User: The target is small ribosomal subunit protein bS6 from Acinetobacter baylyi: MRHYEIVLLVHPDQSDQVVGMVERYISQIKEADGQIHRLEDWGRRQLAYPINKIHKAHYILMNVECGQTTLDELEELFRYNDAIIRNIIIRREHAITEESLLAKSAEEKRARKAQREEAQQIQDSAEA

The starting nanobody, numbered sequentially, is: EVQLVESGGGLVQAGGSLRLSCVASGITEDRYSMAWYRQPPGNERDWVATIWVKHAIYADSVKGRFTVSRDNAKNTLYLQMNSLEPEDTATYYCWDTSARIWGQGTLVTVSS

In silico complex, binder last:
Amino acid sequence: MRHYEIVLLVHPDQSDQVVGMVERYISQIKEADGQIHRLEDWGRRQLAYPINKIHKAHYILMNVECGQTTLDELEELFRYNDAIIRNIIIRREHAITEESLLAKSAEEKRARKAQREEAQQIQDSAEA
Amino acid sequence: EVQLVESGGGLVQAGGSLRLSCVASGITEDRYSMAWYRQPPGNERDWVATIWVKHAIYADSVKGRFTVSRDNAKNTLYLQMNSLEPEDTATYYCWDTSARIWGQGTLVTVSS
């Protein structure tokens, strides 16, 4: 089994479906002897840039451990779910060279920056 | 107008236990996800645990030692922390996705 980081952006008008869809994904991973190592629900937040003229999305971060068959099934579920406007799947590996760590670090810095910007927007919205 | 108030933090020796509470005031929705985060001194806020409907998901560093639970009648999220280690020293925060807010935090200090 391999480790994956999954980011789901769900249409803001479909936020009420997030609880059920993520529960389905958790169950499917666990049924295939996978594990959930991280689950964060950031709620609806302002996007740094629009996606198909949509300016907000419900943001879900999952770190999972699963086999390729399970990942392929999840990707198919994401593809056929009209509520998911974007999915991002990043493979995480343990056997990484120094050069690979530098490339991974740059990608992690961009992801952390996006998360910080989204967290700040969430805090600003809560104060408004 | 929703507010989260964490409590139960304090000083405890390694191997000890604490139970944190996060009381939500104002209008809260059932079935939403809630989570615990912690911020060690001088570090970024890290995710600890999420309660998602019937599932409890834990960071690997706390799995088997921490238990998250929720009492909907009291609008309270709990974190039972057992077998505490000095590395668990942090300010612990509660997060409510529906209201998109943080609590003020409660400090946990684990001495060796």
């Amino acid at each position: 089994m391999r480790h994956y980081e999954i980011v789901l952006l769900v249409h803001p008008d479909q936020s009420d479906q997030v609880v059920g869809m993520v529960e389905r994904y958790i169950s499917q991973i666990k049924e295939a002897d996978g594990q959930i190592h991280r689950l964060e629900d950031w709620g609806r937040r302002q996007l740094a840039y629009p996606i198909n003229k949509i300016h907000k999305a419900h943001y879900i971060l999952m770190n999972v451990e699963c086999g390729q068959t399970t990942l392929d099934e999840l990707e198919e579920l994401f593809r056929y779910n009209d509520a998911i406007i974007r999915n991002i799947i990043i493979r995480r590996e343990h056997a990484i060279t120094e050069e690979s760590l530098l490339a991974k670090s740059a990608e992690e810095k961009r992801a952390r920056k996006a998360q910080r910007e989204e967290a700040q927007q969430i805090q600003d919205s809560a104060e408004a | 107008e929703v507010q989260l108030v964490e409590s139960g933090g304090g000083l405890v020796q390694a191997g000890g236990s604490l139970r944190l509470s996060c009381v939500a005031s104002g209008i809260t929705e059932d079935r939403y996800s809630m989570a615990w985060y912690r911020q060690p001194p001088g570090n970024e806020r890290d995710w600890v645990a999420t309660i998602w409907v019937k599932h409890a998901i834990y960071a690997d560093s706390v799995k088997g030692r921490f238990t998250v639970s929720r009492d909907n009648a009291k609008n309270t999220l709990y974190l039972q922390m057992n077998s505490l280690e000095p590395e668990d020293t942090a300010t612990y925060y509660c997060w409510d996705t529906s209201a998109r807010i943080w609590g003020q935090g409660t400090l946990v200090t684990v001495s060796s």

Expert: All structures and binding effects here are computed, not measured.

User: How does binding shift, if at all, with p.Tyr58Ile in the binder's CDR2?

Expert: It is predicted to shift upward, and this mutant becomes the baseline. Both side chains only graze target His37, and binder Trp95 loses its packing on target Trp42, so the contacts don't explain the gain.

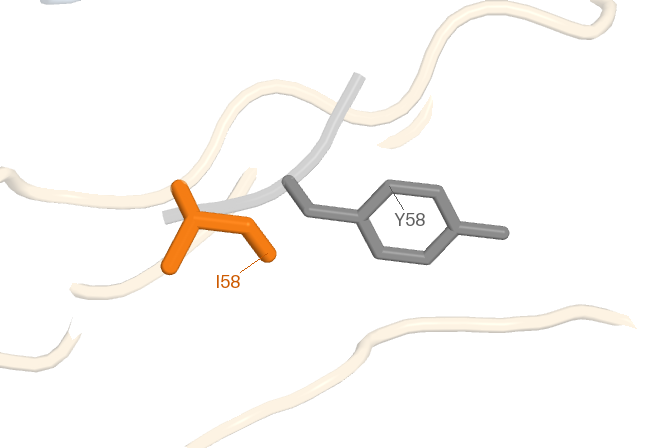
The p.Tyr58Ile site, with no target residue close enough to draw; close-ups show old side chains gray, new ones orange and target residues blue. The close-ups each come from a single predicted structure, whose polar contacts are dashed; the text follows the consensus of the predictions, so the two can differ.

User: Does p.Val53Lys, also in CDR2, reduce the binder's hold?

Expert: Yes, the predicted hold is greatly reduced. Valine packs against target Glu23, whereas lysine lies against Val19 instead of pairing with that acid. The pose shifts, and binder Trp52 loses target Val18 and its hydrogen bond to the Val19 backbone, though it gains one to Asp41.

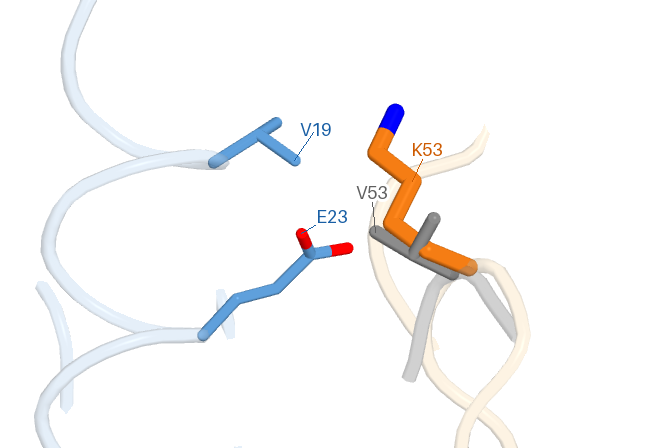
The p.Val53Lys substitution beside target Val19 and Glu23.

User: Does p.Ile57Trp make this a weaker binder?

Expert: Yes, weaker in the prediction. In CDR2, Ile57 rests on target Ile36, Arg38 and Leu39; tryptophan trades Arg38 for Ile26. Its bulk may displace the binder, since the pose shifts and binder Thr50 loses its hydrogen bond to the target's Leu39 backbone.

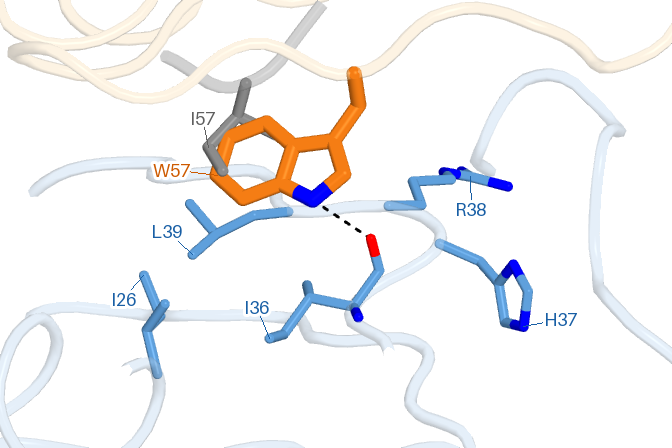
The p.Ile57Trp substitution with target Ile26 and Ile36 through Leu39.

User: Which way does binding move with p.Tyr32Glu in CDR1?

Expert: Sharply downward, as modelled. Tyrosine packs on target Val19, while the glutamate mutant has no reliable pose. A charged group is probably a poor replacement for a ring against this hydrophobic helix residue.

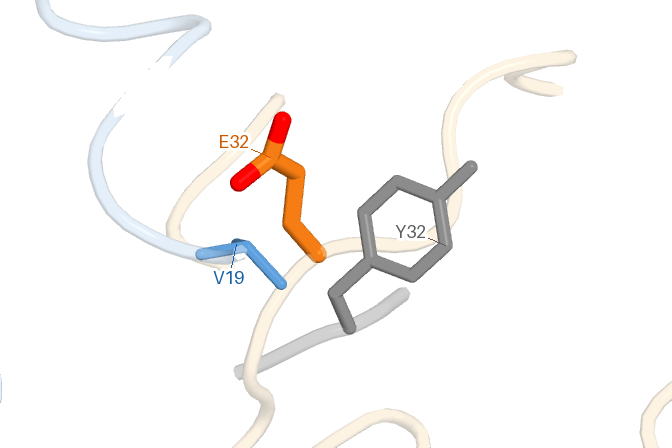
The p.Tyr32Glu substitution beside target Val19.

User: Does p.Val53Asp loosen the hold?

Expert: Yes, the expected hold is far looser. Valine's contact with target Glu23 gives way to an uncertain pose. Aspartate could repel Glu23, but lysine also fares badly, suggesting that this position prefers a compact, uncharged side chain.

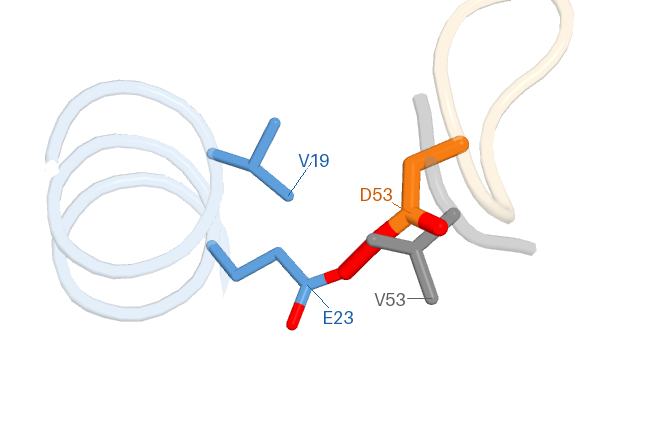
The p.Val53Asp substitution near target Val19 and Glu23.

User: Is the binder weaker with p.Thr50Ile in CDR2?

Expert: Yes, it is predicted to be much weaker. Threonine packs on target Leu39 and hydrogen-bonds to its backbone. Isoleucine keeps the branching but lacks the hydroxyl, which may be why the mutant cannot be placed with confidence.

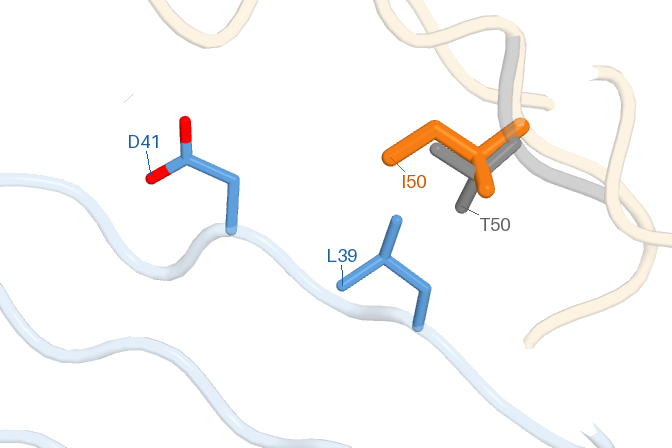
The p.Thr50Ile substitution near target Leu39 and Asp41.

User: What shift comes with p.Ile57Ser?

Expert: A large predicted shift downward. Isoleucine covers target Ile36, Arg38 and Leu39, and with serine no dependable pose emerges. Serine is probably too small and polar to cover that stretch of strand.

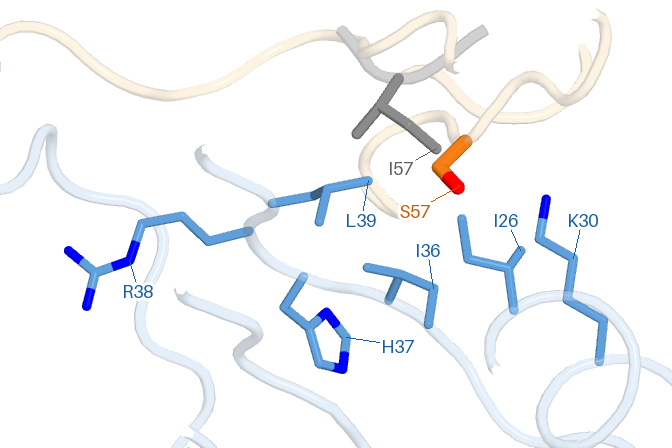
The p.Ile57Ser substitution with target Ile26, Lys30 and Ile36 through Leu39.

User: Does p.Thr50Leu reduce the hold?

Expert: Yes, the computed hold is reduced, though less than with isoleucine. Leucine still packs on target Leu39 but cannot make the backbone hydrogen bond, and binder Tyr37 and Trp47 lose their packing on target Glu40. Both substitutions at this position point to a need for threonine's hydroxyl, its small size, or both.

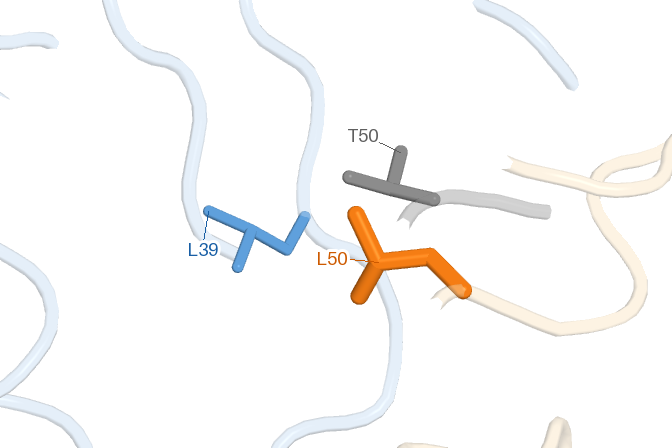
The p.Thr50Leu substitution beside target Leu39.

User: Does p.Ser33Tyr in CDR1 weaken binding?

Expert: Not weaker, just about equivalent in the prediction, so the baseline stays. Serine touches target Asp41; tyrosine adds packing on Glu40 and a hydrogen bond to the Leu39 backbone. Losses may offset this: binder Thr50 stops packing on target Leu39, and binder Trp52 gives up its bond to the target's Val19 backbone.

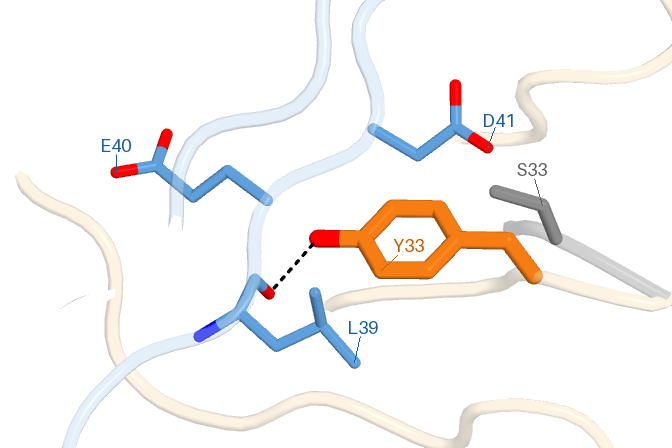
The p.Ser33Tyr substitution with target Leu39, Glu40 and Asp41.

User: How does binding respond to p.Lys54Glu in CDR2?

Expert: It shifts strongly upward in the prediction, making this mutant the baseline. Lysine only brushes target Glu23, and glutamate has no consistent target contact, so the benefit seems indirect. Binder Tyr32 now packs on target Asp41 and hydrogen-bonds to His58, and binder Tyr37 reaches target Trp42, although binder Trp52 loses some contacts. Why the charge reversal brings this about is unclear.

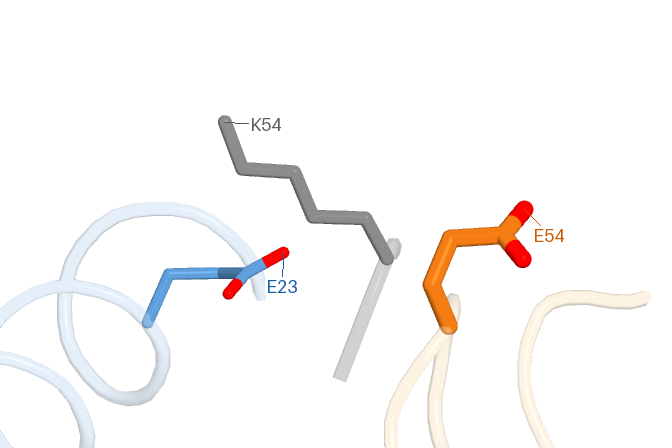
The p.Lys54Glu substitution near target Glu23.

User: Does p.His55Tyr, next along the loop, lessen the hold?

Expert: Yes, the modelled hold is much reduced. Both rings pack on target Ile26, but the pose moves, and binder Tyr32 loses its hydrogen bonds to target Asp41 and His58. The larger ring may not fit against the helix in the baseline's orientation.

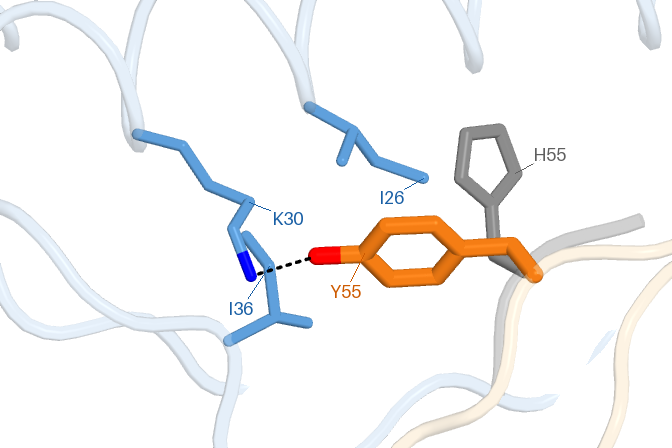
The p.His55Tyr substitution with target Ile26, Lys30 and Ile36.

User: Does p.Arg100Ile in CDR3 give a weaker binder?

Expert: Yes, a far weaker one is predicted. The binder's arginine hydrogen-bonds to the backbone of target Arg44, despite their like charges. Isoleucine instead touches target Ala106 in an altered pose, with binder Tyr32 pulled off target Val19 and Asp41. The backbone bond apparently matters more than any repulsion.

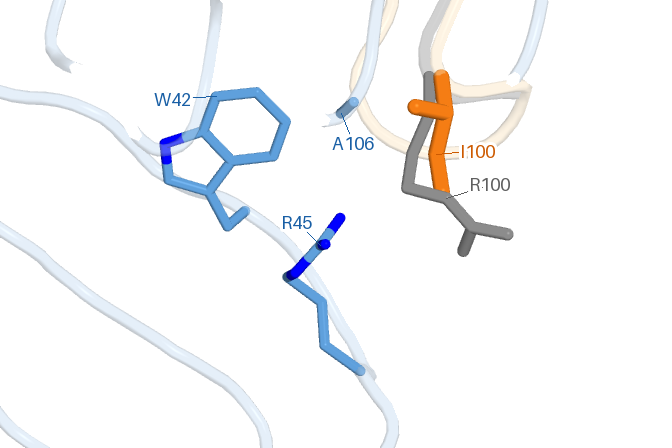
The p.Arg100Ile substitution with target Trp42, Arg45 and Ala106.

User: Does binding shift with p.Thr97Ile, also in CDR3?

Expert: It is computed to shift far downward. Threonine packs on target Asp41 and hydrogen-bonds to its backbone, whereas isoleucine lies against Glu40 and Trp42. The binder moves, and its Tyr37 loses a hydrogen bond to target Glu40. As at binder position 50, a small hydroxyl side chain seems to suit the exposed strand backbone.

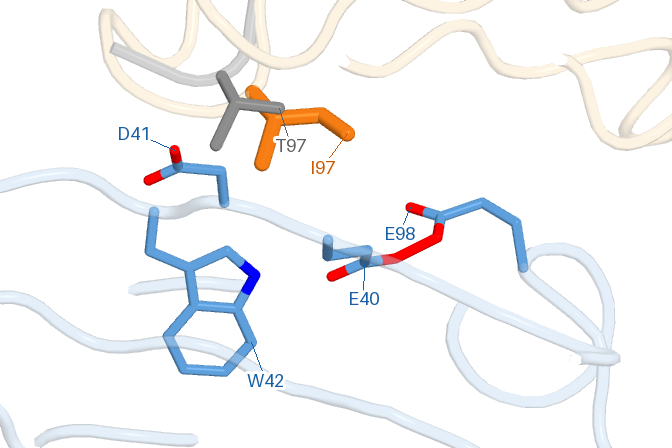
The p.Thr97Ile substitution with target Glu40, Asp41, Trp42 and Glu98.

User: Does the hold suffer with p.His55Pro?

Expert: Yes, the predicted hold falls steeply. Histidine's contact with target Ile26 is replaced by proline's with Val19 and Glu23, in a changed pose that takes binder Tyr32 off target Val19 and Asp41. Proline may distort the loop; together with tyrosine, it suggests that this position is sensitive to shape.

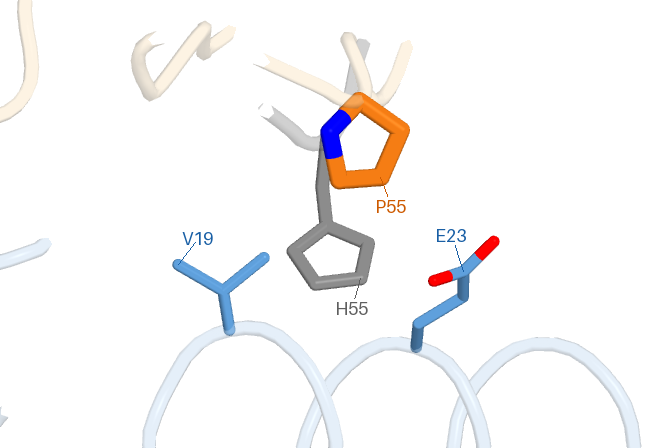
The p.His55Pro substitution beside target Val19 and Glu23.

User: Is binding weaker with p.Ile58Leu?

Expert: Not weaker; the prediction is roughly equivalent, and the baseline keeps isoleucine. Either residue makes only glancing contact with target His37, and the other contacts are unchanged. Branching probably matters little at this peripheral position.

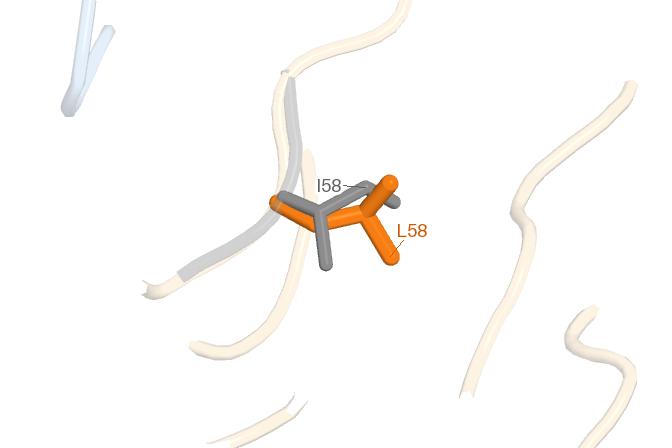
The p.Ile58Leu site, with no target residue close enough to draw.

User: Where does p.Ile57Asn take binding?

Expert: A long way downward, by prediction. Isoleucine's packing on target Ile36, Arg38 and Leu39 gives way to a pose too uncertain to interpret. Asparagine is closer to isoleucine in size than serine is, which suggests that this site needs hydrophobic character as well as volume.

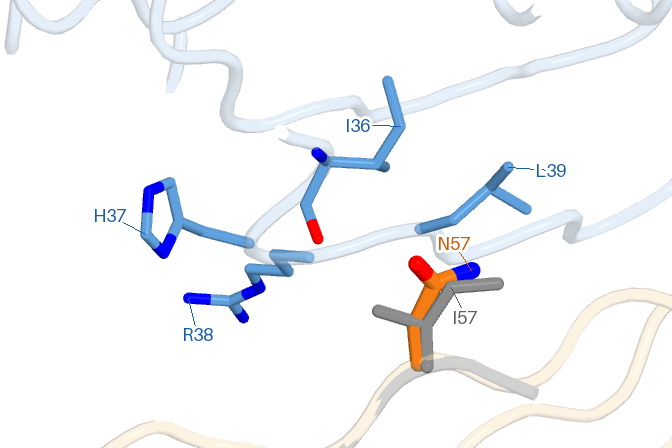
The p.Ile57Asn substitution with target Ile36 through Leu39.

User: Does p.Trp95Tyr in CDR3 reduce the hold?

Expert: Yes, the expected hold is greatly reduced. Tryptophan hydrogen-bonds to the backbone of target Asp41 and packs on Trp42, while tyrosine scarcely reaches Asp41 and the pose shifts. The indole seems to combine a broad ring with a well-placed hydrogen-bond donor in a way that tyrosine cannot copy.

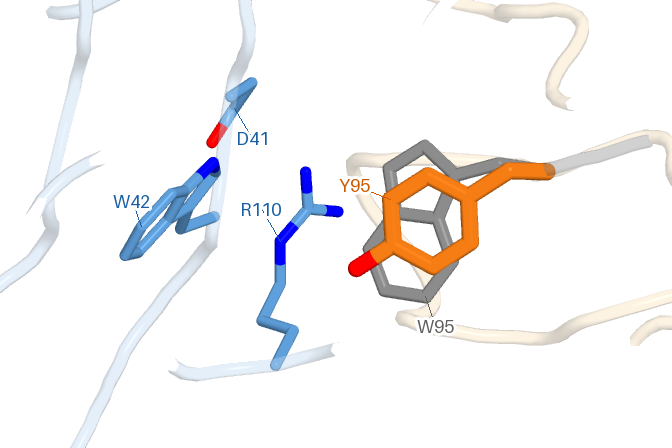
The p.Trp95Tyr substitution with target Asp41, Trp42 and Arg110.

User: Does p.Ile57Leu leave a weaker binder?

Expert: Yes, a much weaker one in the prediction. Leucine touches the same target residues, Ile36, Arg38 and Leu39, yet the pose shifts and binder Tyr32 loses its hydrogen bonds to target Asp41 and His58. Hydrophobicity alone appears insufficient here; isoleucine's particular shape may set the binder's angle.

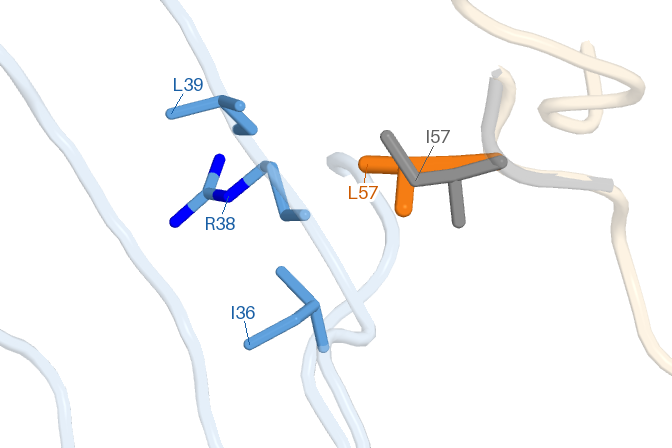
The p.Ile57Leu substitution with target Ile36, Arg38 and Leu39.

User: Which design is best overall, and what does this target want from a binder?

Expert: The best carries p.Tyr58Ile and p.Lys54Glu. It has a confidently modelled interface and is predicted to bind far better than the starting nanobody: EVQLVESGGGLVQAGGSLRLSCVASGITEDRYSMAWYRQPPGNERDWVATIWVEHAIIADSVKGRFTVSRDNAKNTLYLQMNSLEPEDTATYYCWDTSARIWGQGTLVTVSS

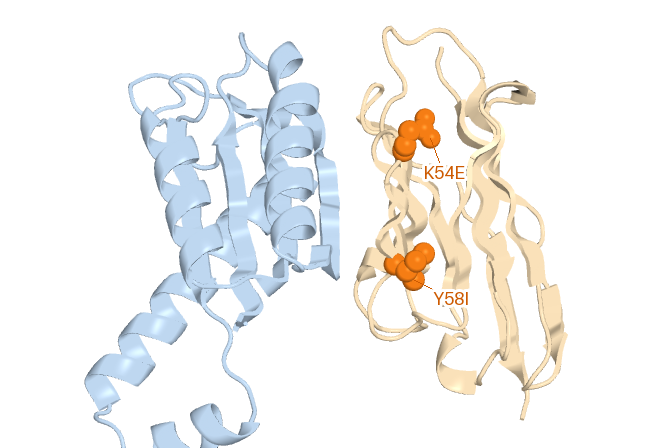
The final complex, with the target pale blue, the binder pale orange and the side chains that differ from the start as orange spheres.

The predictions favor a binder that hydrogen-bonds to the target's backbone at Leu39, Asp41 and Arg44. On the binder, that means small hydroxyl side chains at Thr50 and Thr97, an indole at Trp95 and a long donor at Arg100. They also favor closely fitted packing: binder Ile57 on target Ile36, Arg38 and Leu39, compact Val53 and the His55 ring by the target's helix, and aromatic Tyr32 reaching target Val19, Asp41 and His58. Binder Tyr37, Trp47, Trp52 and Asp60 also make extensive or polar contacts, though no mutant tests them.

The predicted gains lie at the binder's periphery, with glutamate at 54 and isoleucine or leucine at 58, while position 33 tolerates serine or tyrosine. The predictions argue against replacing the backbone-binding side chains with aliphatic ones, putting charge at 53 or an acid at 32, and reshaping 55, 57 or 95, even conservatively.